# Side-chain changes in a minibinder against a bacterial response regulator receiver protein

The binder covered a largely helical surface on its target, a bacterial response regulator receiver protein. A patch of leucine and methionine side chains lay at the centre, bordered by serines, several charged residues and a proline-containing loop. The binder was a helical minibinder of 81 residues.

Target sequence: MAQKRVLIVDDSSLARMMMRNNLTKNHPEWEILEAKEGAEALNLVRATEIDLALIDYNMPGLNGIDLATQLMEQQPSVSIHLVTANIQDRMRQRAEALGVGFIMKPITEDKLAGVVHELEG

Starting binder sequence: MNHLSPKELLKEFFEMFEEYKAKEDAKEVEFFYNFTKNFLELGPGDFMKNYTPEDEKEFKELEKEYKKVLKKFKKILKKLQ

The two are predicted to dock like this:
Amino acid sequence: MAQKRVLIVDDSSLARMMMRNNLTKNHPEWEILEAKEGAEALNLVRATEIDLALIDYNMPGLNGIDLATQLMEQQPSVSIHLVTANIQDRMRQRAEALGVGFIMKPITEDKLAGVVHELEG
Amino acid sequence: MNHLSPKELLKEFFEMFEEYKAKEDAKEVEFFYNFTKNFLELGPGDFMKNYTPEDEKEFKELEKEYKKVLKKFKKILKKLQ
């Protein structure tokens, strides 16, 4: 699939802007879907298949790992990375069981480049 | 439908600056500095969804404050490089 769809879930509008800007820098053809929280994210994916989700772990309401679980139930082939400032042991165990990756905050070009490379295939 | 205003976004810029400053990592600071520089050079309309003429007016009133964020990043980046 040449065109890619990426879901960004983060309650910070600035964080989403920075991620979107970096992801589309060399891939203006990629579609970026954005959500402020889990319920909005789940509504978006009901209508649209996605290739990658970048999910902030600490959000009001549904946390990022719970959201990742539900997204993978709906779309088993989606690649998911949790964006977090801290990784607790329980969180790490759940993420490993699901096959979900991590991106440590603060975000850098190098951290996003790994995800971009993965998606470029 | 919540619309993020330039005033609300400015608060996010200051909050994120403090997060990046606390880490004292040059690559992290450079990433945000370059984003902020481009944001101001290209204008918020290229980055903000649903940007209205009212947003433009508010941004112009706040532009000096946005430039302070850029200056803060530039100063810290120089120290870390």
């Amino acid at each position: 699939m040449a065109q890619k769809r990426v879901l960004i879930v983060d309650d910070s509008s600035l964080a989403r802007m920075m991620m979107r800007n970096n992801l589309t820098k060399n891939h203006p053809e990629w579609e970026i879907l954005e959500a402020k929280e889990g319920a909005e994210a789940l509504n978006l994916v009901r209508a649209t298949e996605i290739d990658l989700a970048l999910i902030d772990y600490n959000m009001p309401g549904l946390n990022g790992i719970d959201l990742a679980t539900q997204l993978m139930e709906q779309q088993p082939s989606v690649s998911i990375h949790l964006v977090t400032a801290n990784i607790q042991d329980r969180m790490r165990q759940r993420a490993e069981a699901l096959g979900v990756g991590f991106i440590m905050k603060p975000i850098t070009e190098d951290k996003l480049a790994g995800v971009v490379h993965e998606l470029e295939g | 439908m919540n619309h993020l205003s330039p005033k609300e976004l400015l608060k996010e810029f200051f909050e994120m600056f403090e997060e990046y400053k606390a880490k004292e990592d040059a690559k992290e600071v450079e990433f945000f500095y370059n984003f902020t520089k481009n944001f101001l050079e290209l204008g918020p309309g290229d980055f903000m969804k649903n940007y209205t003429p009212e947003d433009e007016k508010e941004f112009k009133e706040l532009e000096k404050e946005y430039k302070k964020v850029l200056k803060k990043f530039k100063k810290i980046l120089k120290k870390l490089q």

The binder's first two helices lay across target L14, M17 and M18 and reached toward target P106, while the loop after its second helix ran past target R20 and N21. All structures and changes in binding were computed, and none was measured experimentally. Each variant was built on and compared with the reference, the best design up to that point.

## 1. Positions 16 and 35

The first variant changed M to I at position 16 and F to W at position 35. In the first helix, M16 had touched target L14, A15 and M18, while F35 in the second had rested against target L14, M17, M18 and N21. The variant was predicted to bind more weakly, and the starting design remained the reference.

I16 reached only target L14, W35 lost target N21, and the salt bridge from binder K27 to target D110 disappeared. The branched isoleucine or the larger ring may have unsettled the fit over the central patch, but their effects were not separated.

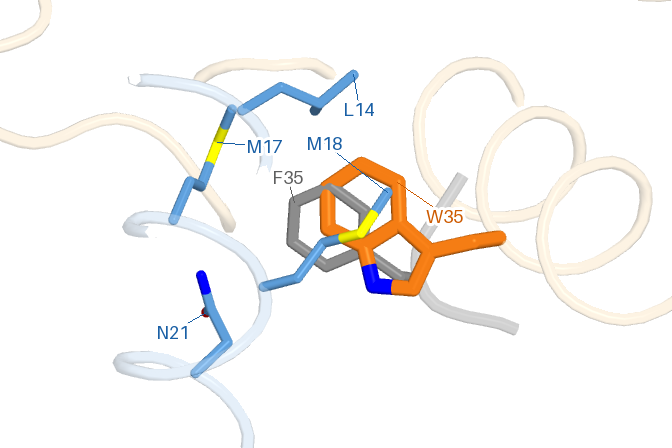
F to W at position 35, with the old side chain in gray, the new one in orange and target L14, M17, M18 and N21 in blue. Throughout, dashed lines are the polar contacts of just the one model drawn; the description keeps to bonds found in a majority of the models.

## 2. Positions 13 and 28

F to D at position 13 was paired with E to K at position 28. F13, in the first helix, had contacted target L14. E28, in the second, had met target P106 and T108 and formed a salt bridge with target K111. Predicted affinity was far lower, and neither change was kept.

The binder settled in a different orientation, with D13 forming a salt bridge to target R94 and K28 touching target Q88 and M91. An acid beside a leucine and a positive charge facing a lysine could each have disfavored the original arrangement.

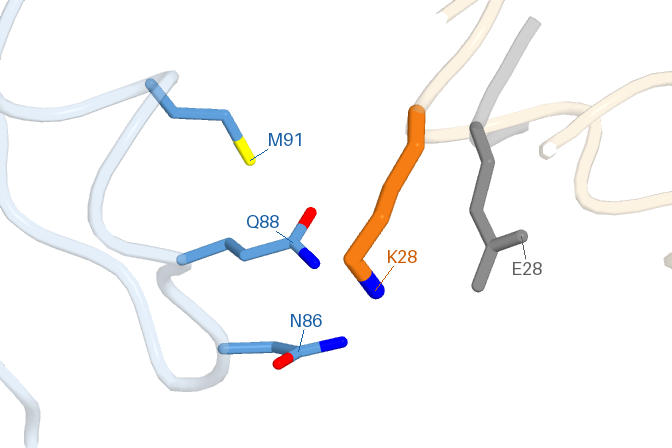
E to K at position 28 near target N86, Q88 and M91, with the old binder laid onto the new pose.

## 3. Position 23

A single change, K to S at position 23, replaced a lysine late in the first helix that had leaned on target P106. This variant ranked higher and became the reference.

S23 made no consistent contact with the target, so added contacts did not explain the gain. Removing a long, flexible, positively charged side chain near target K105 may have eased repulsion or crowding.

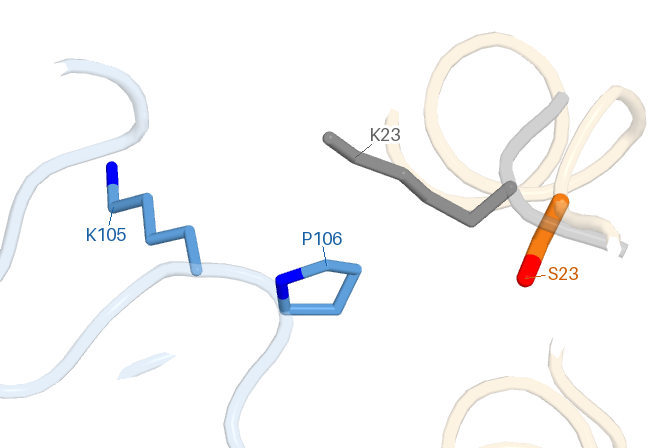
K to S at position 23, with target K105 and P106.

## 4. Position 47

The change was F to R at position 47, in the loop after the second helix. F47 had lain against target M17 and N21, with its backbone hydrogen-bonded to target R20. The variant was expected to be a much weaker binder and was set aside.

R47 only grazed target M17, and the hydrogen bond was gone. Farther away, binder E28, F31 and F32 lost contact with target T108, E109 and L14, respectively. A positive charge near target R20 plausibly displaced the loop and disturbed the adjoining helix.

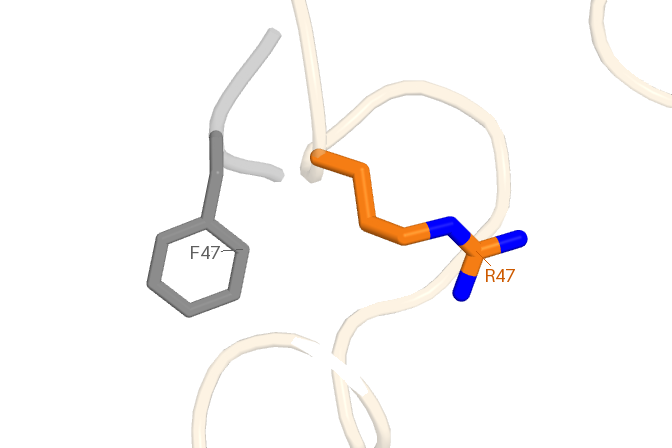
F to R at position 47, with the old binder laid onto the new pose and no target residue near enough to draw.

## 5. Positions 16 and 39

This variant combined M to Y at position 16 with F to I at position 39. In the reference, M16 touched target L14, and F39 in the second helix touched target M17. The pair ranked far lower and was dropped.

The binder could not be placed reliably, leaving no new contacts to interpret. A rigid tyrosine may not have fitted where methionine could flex, although losing the ring at position 39 could also have mattered.

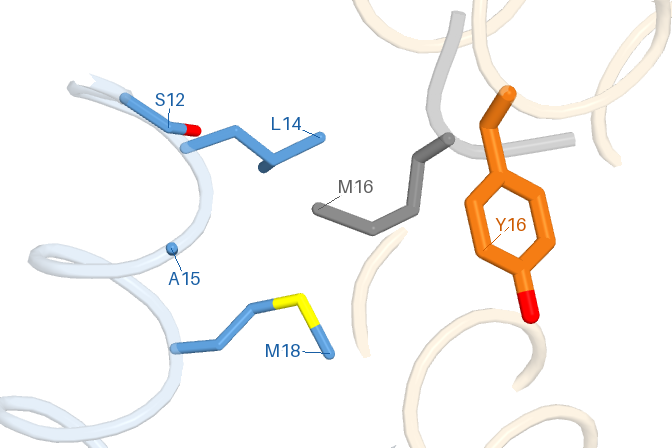
M to Y at position 16 among target S12, L14, A15 and M18, with the variant laid onto the earlier design's pose.

## 6. Position 13

F to N at position 13 put a small polar amide in place of the ring that had contacted target L14. Binding was predicted to be much weaker, so F13 stayed.

N13 still touched target L14, and the only contact lost was the packing of binder E12 against target S13. That small difference hardly accounted for so large a drop. Phenylalanine probably buried the target leucine, or supported the binder's own fold, in a way asparagine could not.

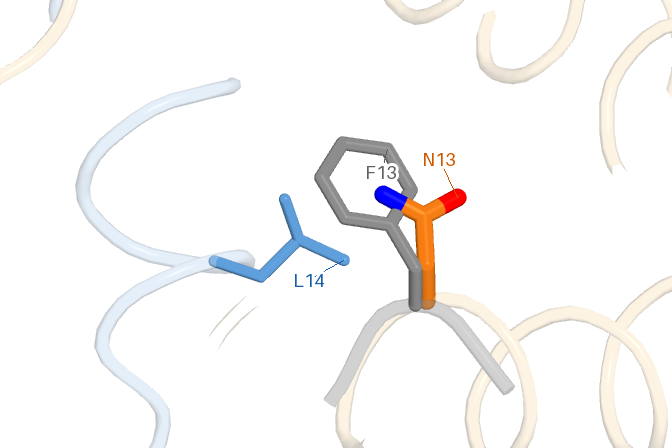
F to N at position 13, beside target L14.

## 7. Positions 28 and 39

Two changes were made in the second helix, E to M at position 28 and F to W at position 39. E28 had touched target P106 and T108, and F39 had touched target M17. Predicted affinity fell sharply, and the reference was retained.

No dependable binding arrangement emerged. Tryptophan may have been too bulky beside target M17, but a cost from methionine at position 28 could not be excluded.

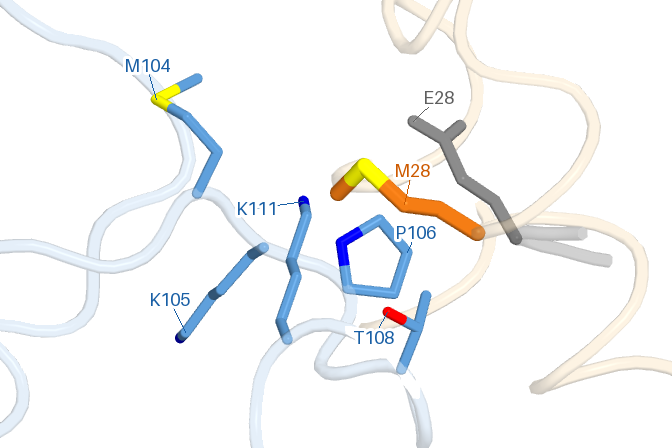
E to M at position 28, with target M104, K105, P106, T108 and K111.

## 8. Positions 1 and 28

M to S at position 1 accompanied E to A at position 28. The terminal M1 had no persistent target contact, whereas E28 lay against target P106 and T108. The variant was predicted to bind more tightly, and both changes joined S23 in the reference.

S1 likewise made no lasting contact. A28 kept only target P106, which binder S23 and D25 now touched as well. The small, helix-favoring alanine may have let this end of the binder close around the proline, though its contribution was not isolated from that of S1.

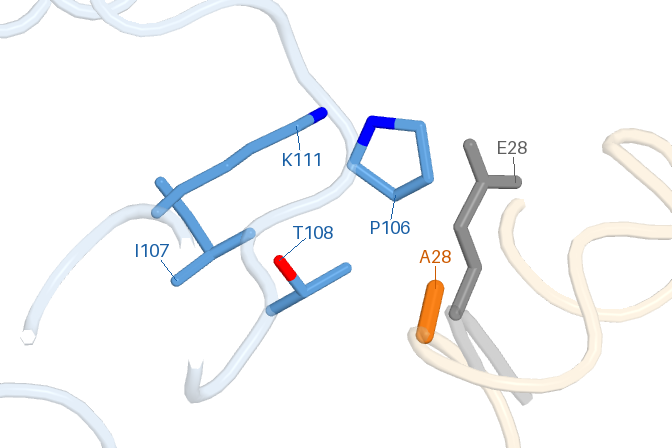
E to A at position 28, with target P106, I107, T108 and K111.

## 9. Position 47

The loop residue was changed from F to I at position 47. In the updated reference, F47 touched target N21 and made the backbone hydrogen bond to target R20. The ranking was about the same, and F47 was retained.

I47 preserved the hydrogen bond but lost target N21, while binder K49 gained packing against target R20. An aromatic ring therefore appeared dispensable here.

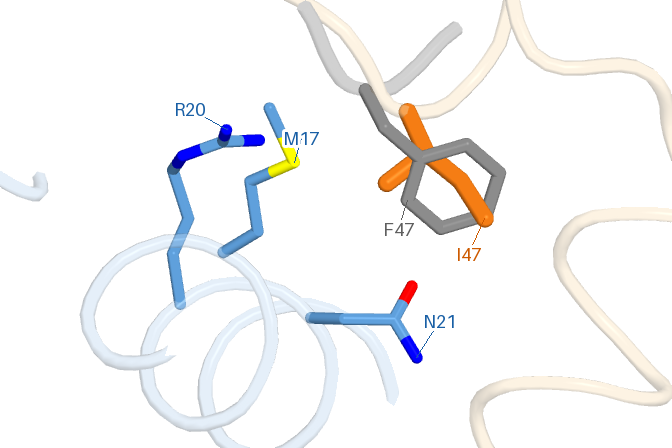
F to I at position 47, with target M17, R20 and N21.

## 10. Position 47

F to Y at position 47 added a hydroxyl to the residue that contacted target R20 and N21. Predicted affinity was essentially unchanged, and the reference stood.

Y47 maintained both interactions, and binder E12 gained packing against target S12. Taken with the isoleucine and arginine variants, this suggested that the site accepted sizeable uncharged side chains of different shapes more readily than a positive one.

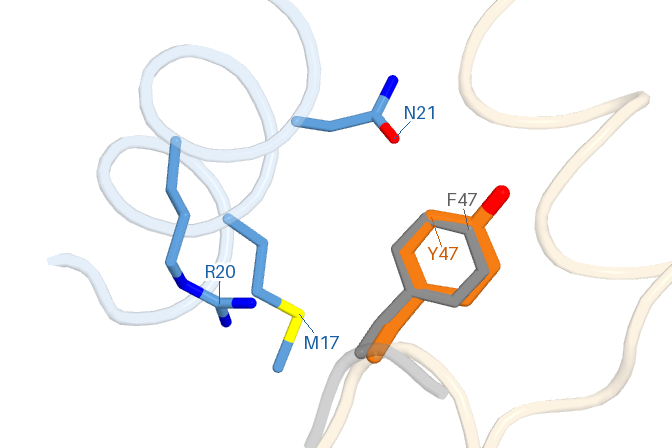
F to Y at position 47, alongside target M17, R20 and N21.

## 11. Positions 9 and 13

The first helix received L to K at position 9 and F to E at position 13. Both original residues had contacted target L14, and L9 also reached target M17. The variant was expected to be a far weaker binder and was not carried forward.

Its placement on the target was uncertain. Burying charges against a nonpolar patch is costly, which offered a likely explanation. The result agreed with the other polar replacements of F13 but did not establish a separate effect for K9.

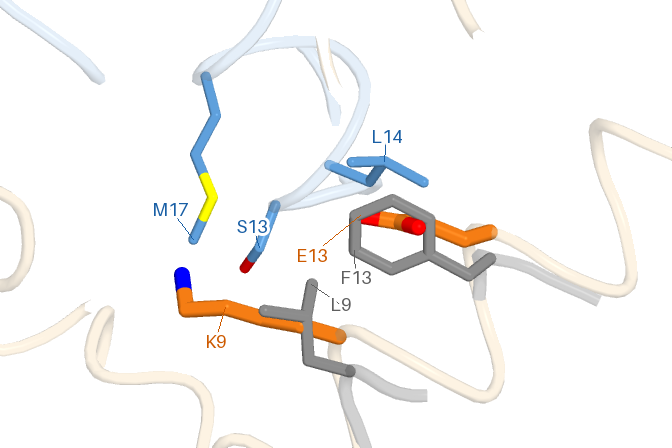
L to K at position 9 and F to E at position 13 near target S13, L14 and M17, with the variant laid onto the earlier design's pose.

## 12. Position 4

L to E at position 4 altered a residue in the binder's opening loop that had rested on target S13. The variant ranked about level with the reference and was not adopted.

E4 formed a hydrogen bond to target S13, and binder E12 added packing against target S12. At this edge of the interface, the new bond may simply have replaced similar bonds to water.

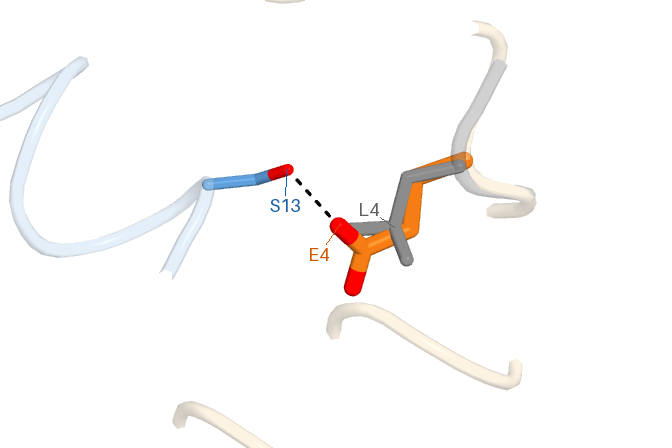
L to E at position 4, beside target S13.

## 13. Positions 12 and 35

E to I at position 12 was combined with F to L at position 35. E12, in the first helix, had hydrogen-bonded to target S12 and the backbone of target S13 and L14, also packing against that leucine. F35 had spanned target L14, M17, M18 and N21. Much weaker binding was predicted, and both changes were discarded.

The modelled complex was too uncertain to assign contacts. An isoleucine side chain cannot accept hydrogen bonds at the start of a target helix as glutamate can, and leucine offers less surface than phenylalanine. Either loss could have contributed.

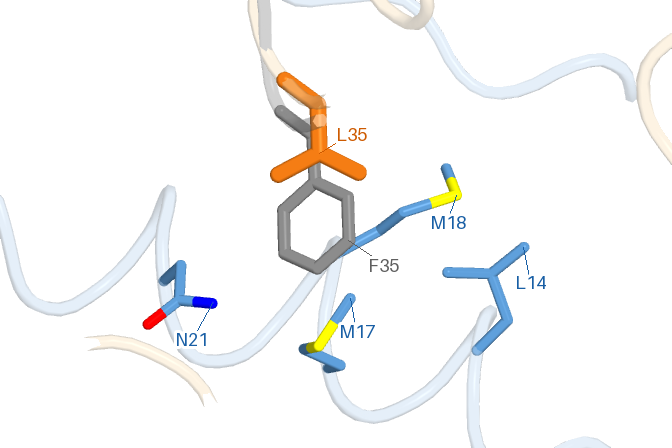
F to L at position 35, with target L14, M17, M18 and N21.

## 14. Positions 4 and 73

This variant carried L to I at position 4 and F to I at position 73. L4 had touched target S13, while F73 in the third helix had no regular target contact. Predicted affinity was higher, and the variant became the reference.

I4 still touched target S13, I73 did not engage the target, and binder E12 gained packing against target S12. That contact had also appeared in variants with unchanged rankings, so it did not explain the gain. A subtle adjustment of the opening loop or of the binder's internal packing was possible.

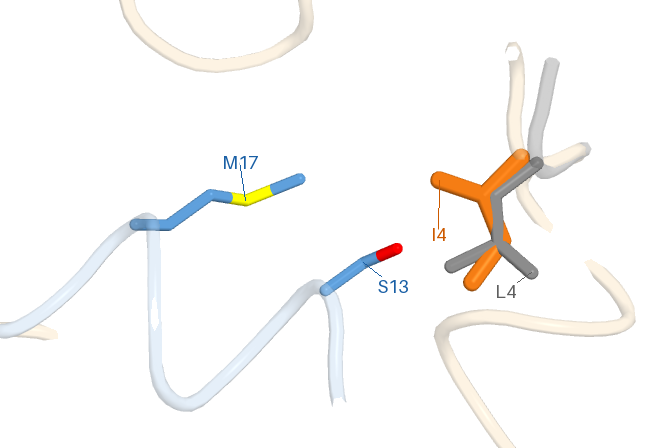
L to I at position 4, with target S13 and M17.

## 15. Positions 32 and 35

The second helix was altered by F to I at position 32 and F to N at position 35. Both rings had contacted target L14 and M18, with F35 extending to target M17 and N21. The variant ranked lower, leaving the reference in place.

Each new side chain reached only target M18, and binder S23 lost target P106. Reduced coverage of the hydrophobic patch was the likely cause, with each change's share unresolved.

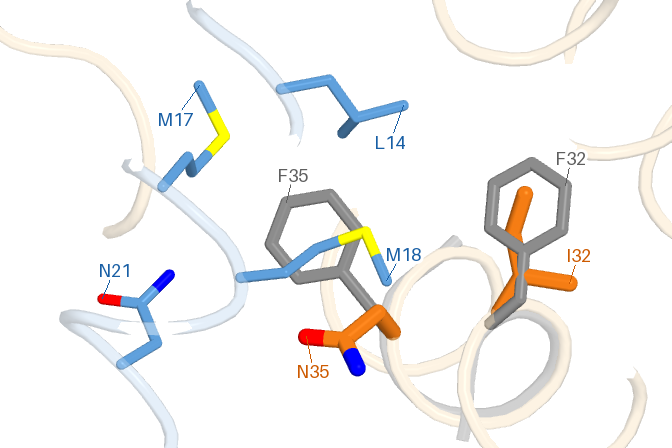
F to N at position 35 and F to I at position 32, with target L14, M17, M18 and N21.

## 16. Positions 32 and 48

F to L at position 32 came with M to V at position 48. F32 had sat against target L14 and M18, and the loop residue M48 against target M17. Binding was predicted to be about as tight as before, and the reference was kept.

L32 retained target M18 but lost target L14, while V48 still met target M17. Smaller nonpolar residues seemed adequate here, perhaps because other binder side chains continued to cover the target leucine.

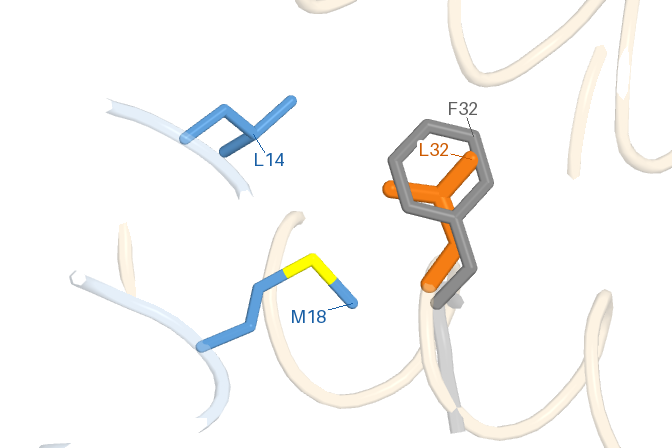
F to L at position 32, with target L14 and M18.

## 17. Positions 7 and 59

The changes were K to R at position 7 in the first helix and F to Y at position 59 in the third. Neither original residue had made sustained contact with the target. The ranking stayed much the same, and neither change was adopted.

The new residues also stayed out of the interface, where such conservative substitutions probably had little to influence.

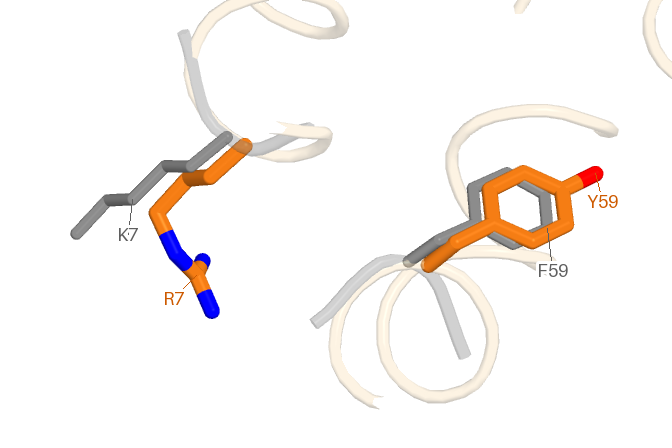
K to R at position 7 and F to Y at position 59, with no target residue near enough to draw.

## The final design and the target's preferences

The best design was variant 14, which carried S1, I4, S23, A28 and I73. It ranked far higher than the starting design, and its interface was predicted with confidence.

Final binder sequence: SNHISPKELLKEFFEMFEEYKASEDAKAVEFFYNFTKNFLELGPGDFMKNYTPEDEKEFKELEKEYKKVLKKIKKILKKLQ

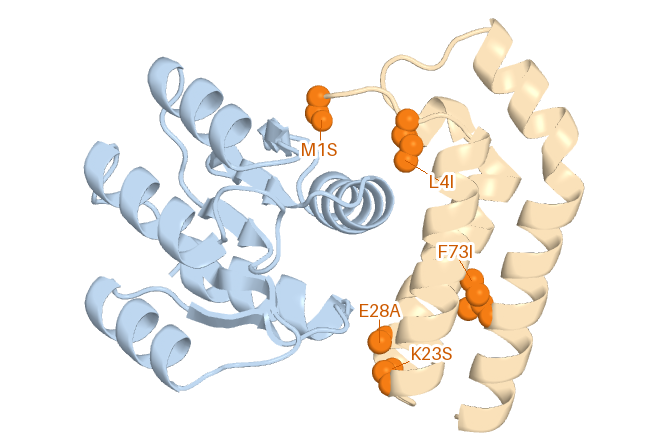
The whole final complex, with the target in pale blue, the binder in pale orange and the side chains that differ from the start as orange spheres.

The predictions favored nonpolar coverage of target L14, M17 and M18, supplied by binder L9, F13, M16, F31, F32, F35 and M48. The evidence was clearest for F13, where a polar replacement alone was very costly. Support for L9, M16, F35 and the nearby F39 came only from paired changes, while positions 32 and 48 together tolerated smaller hydrophobic residues. Position 47 suited a sizeable uncharged side chain that preserved the backbone hydrogen bond to target R20.

Around this core, binder E12 hydrogen-bonded to target S12 through L14, binder Y20 hydrogen-bonded to the backbone of target I107, and binder K27 and K49 paired with target D110 and E34, respectively. None of these residues was varied alone. Near target P106, the predictions favored small side chains: serine at position 23 and, as part of a pair, alanine at position 28. They disfavored polar or charged residues over the central patch, arginine at position 47, and combinations that put bulkier rings at positions 16, 35 or 39.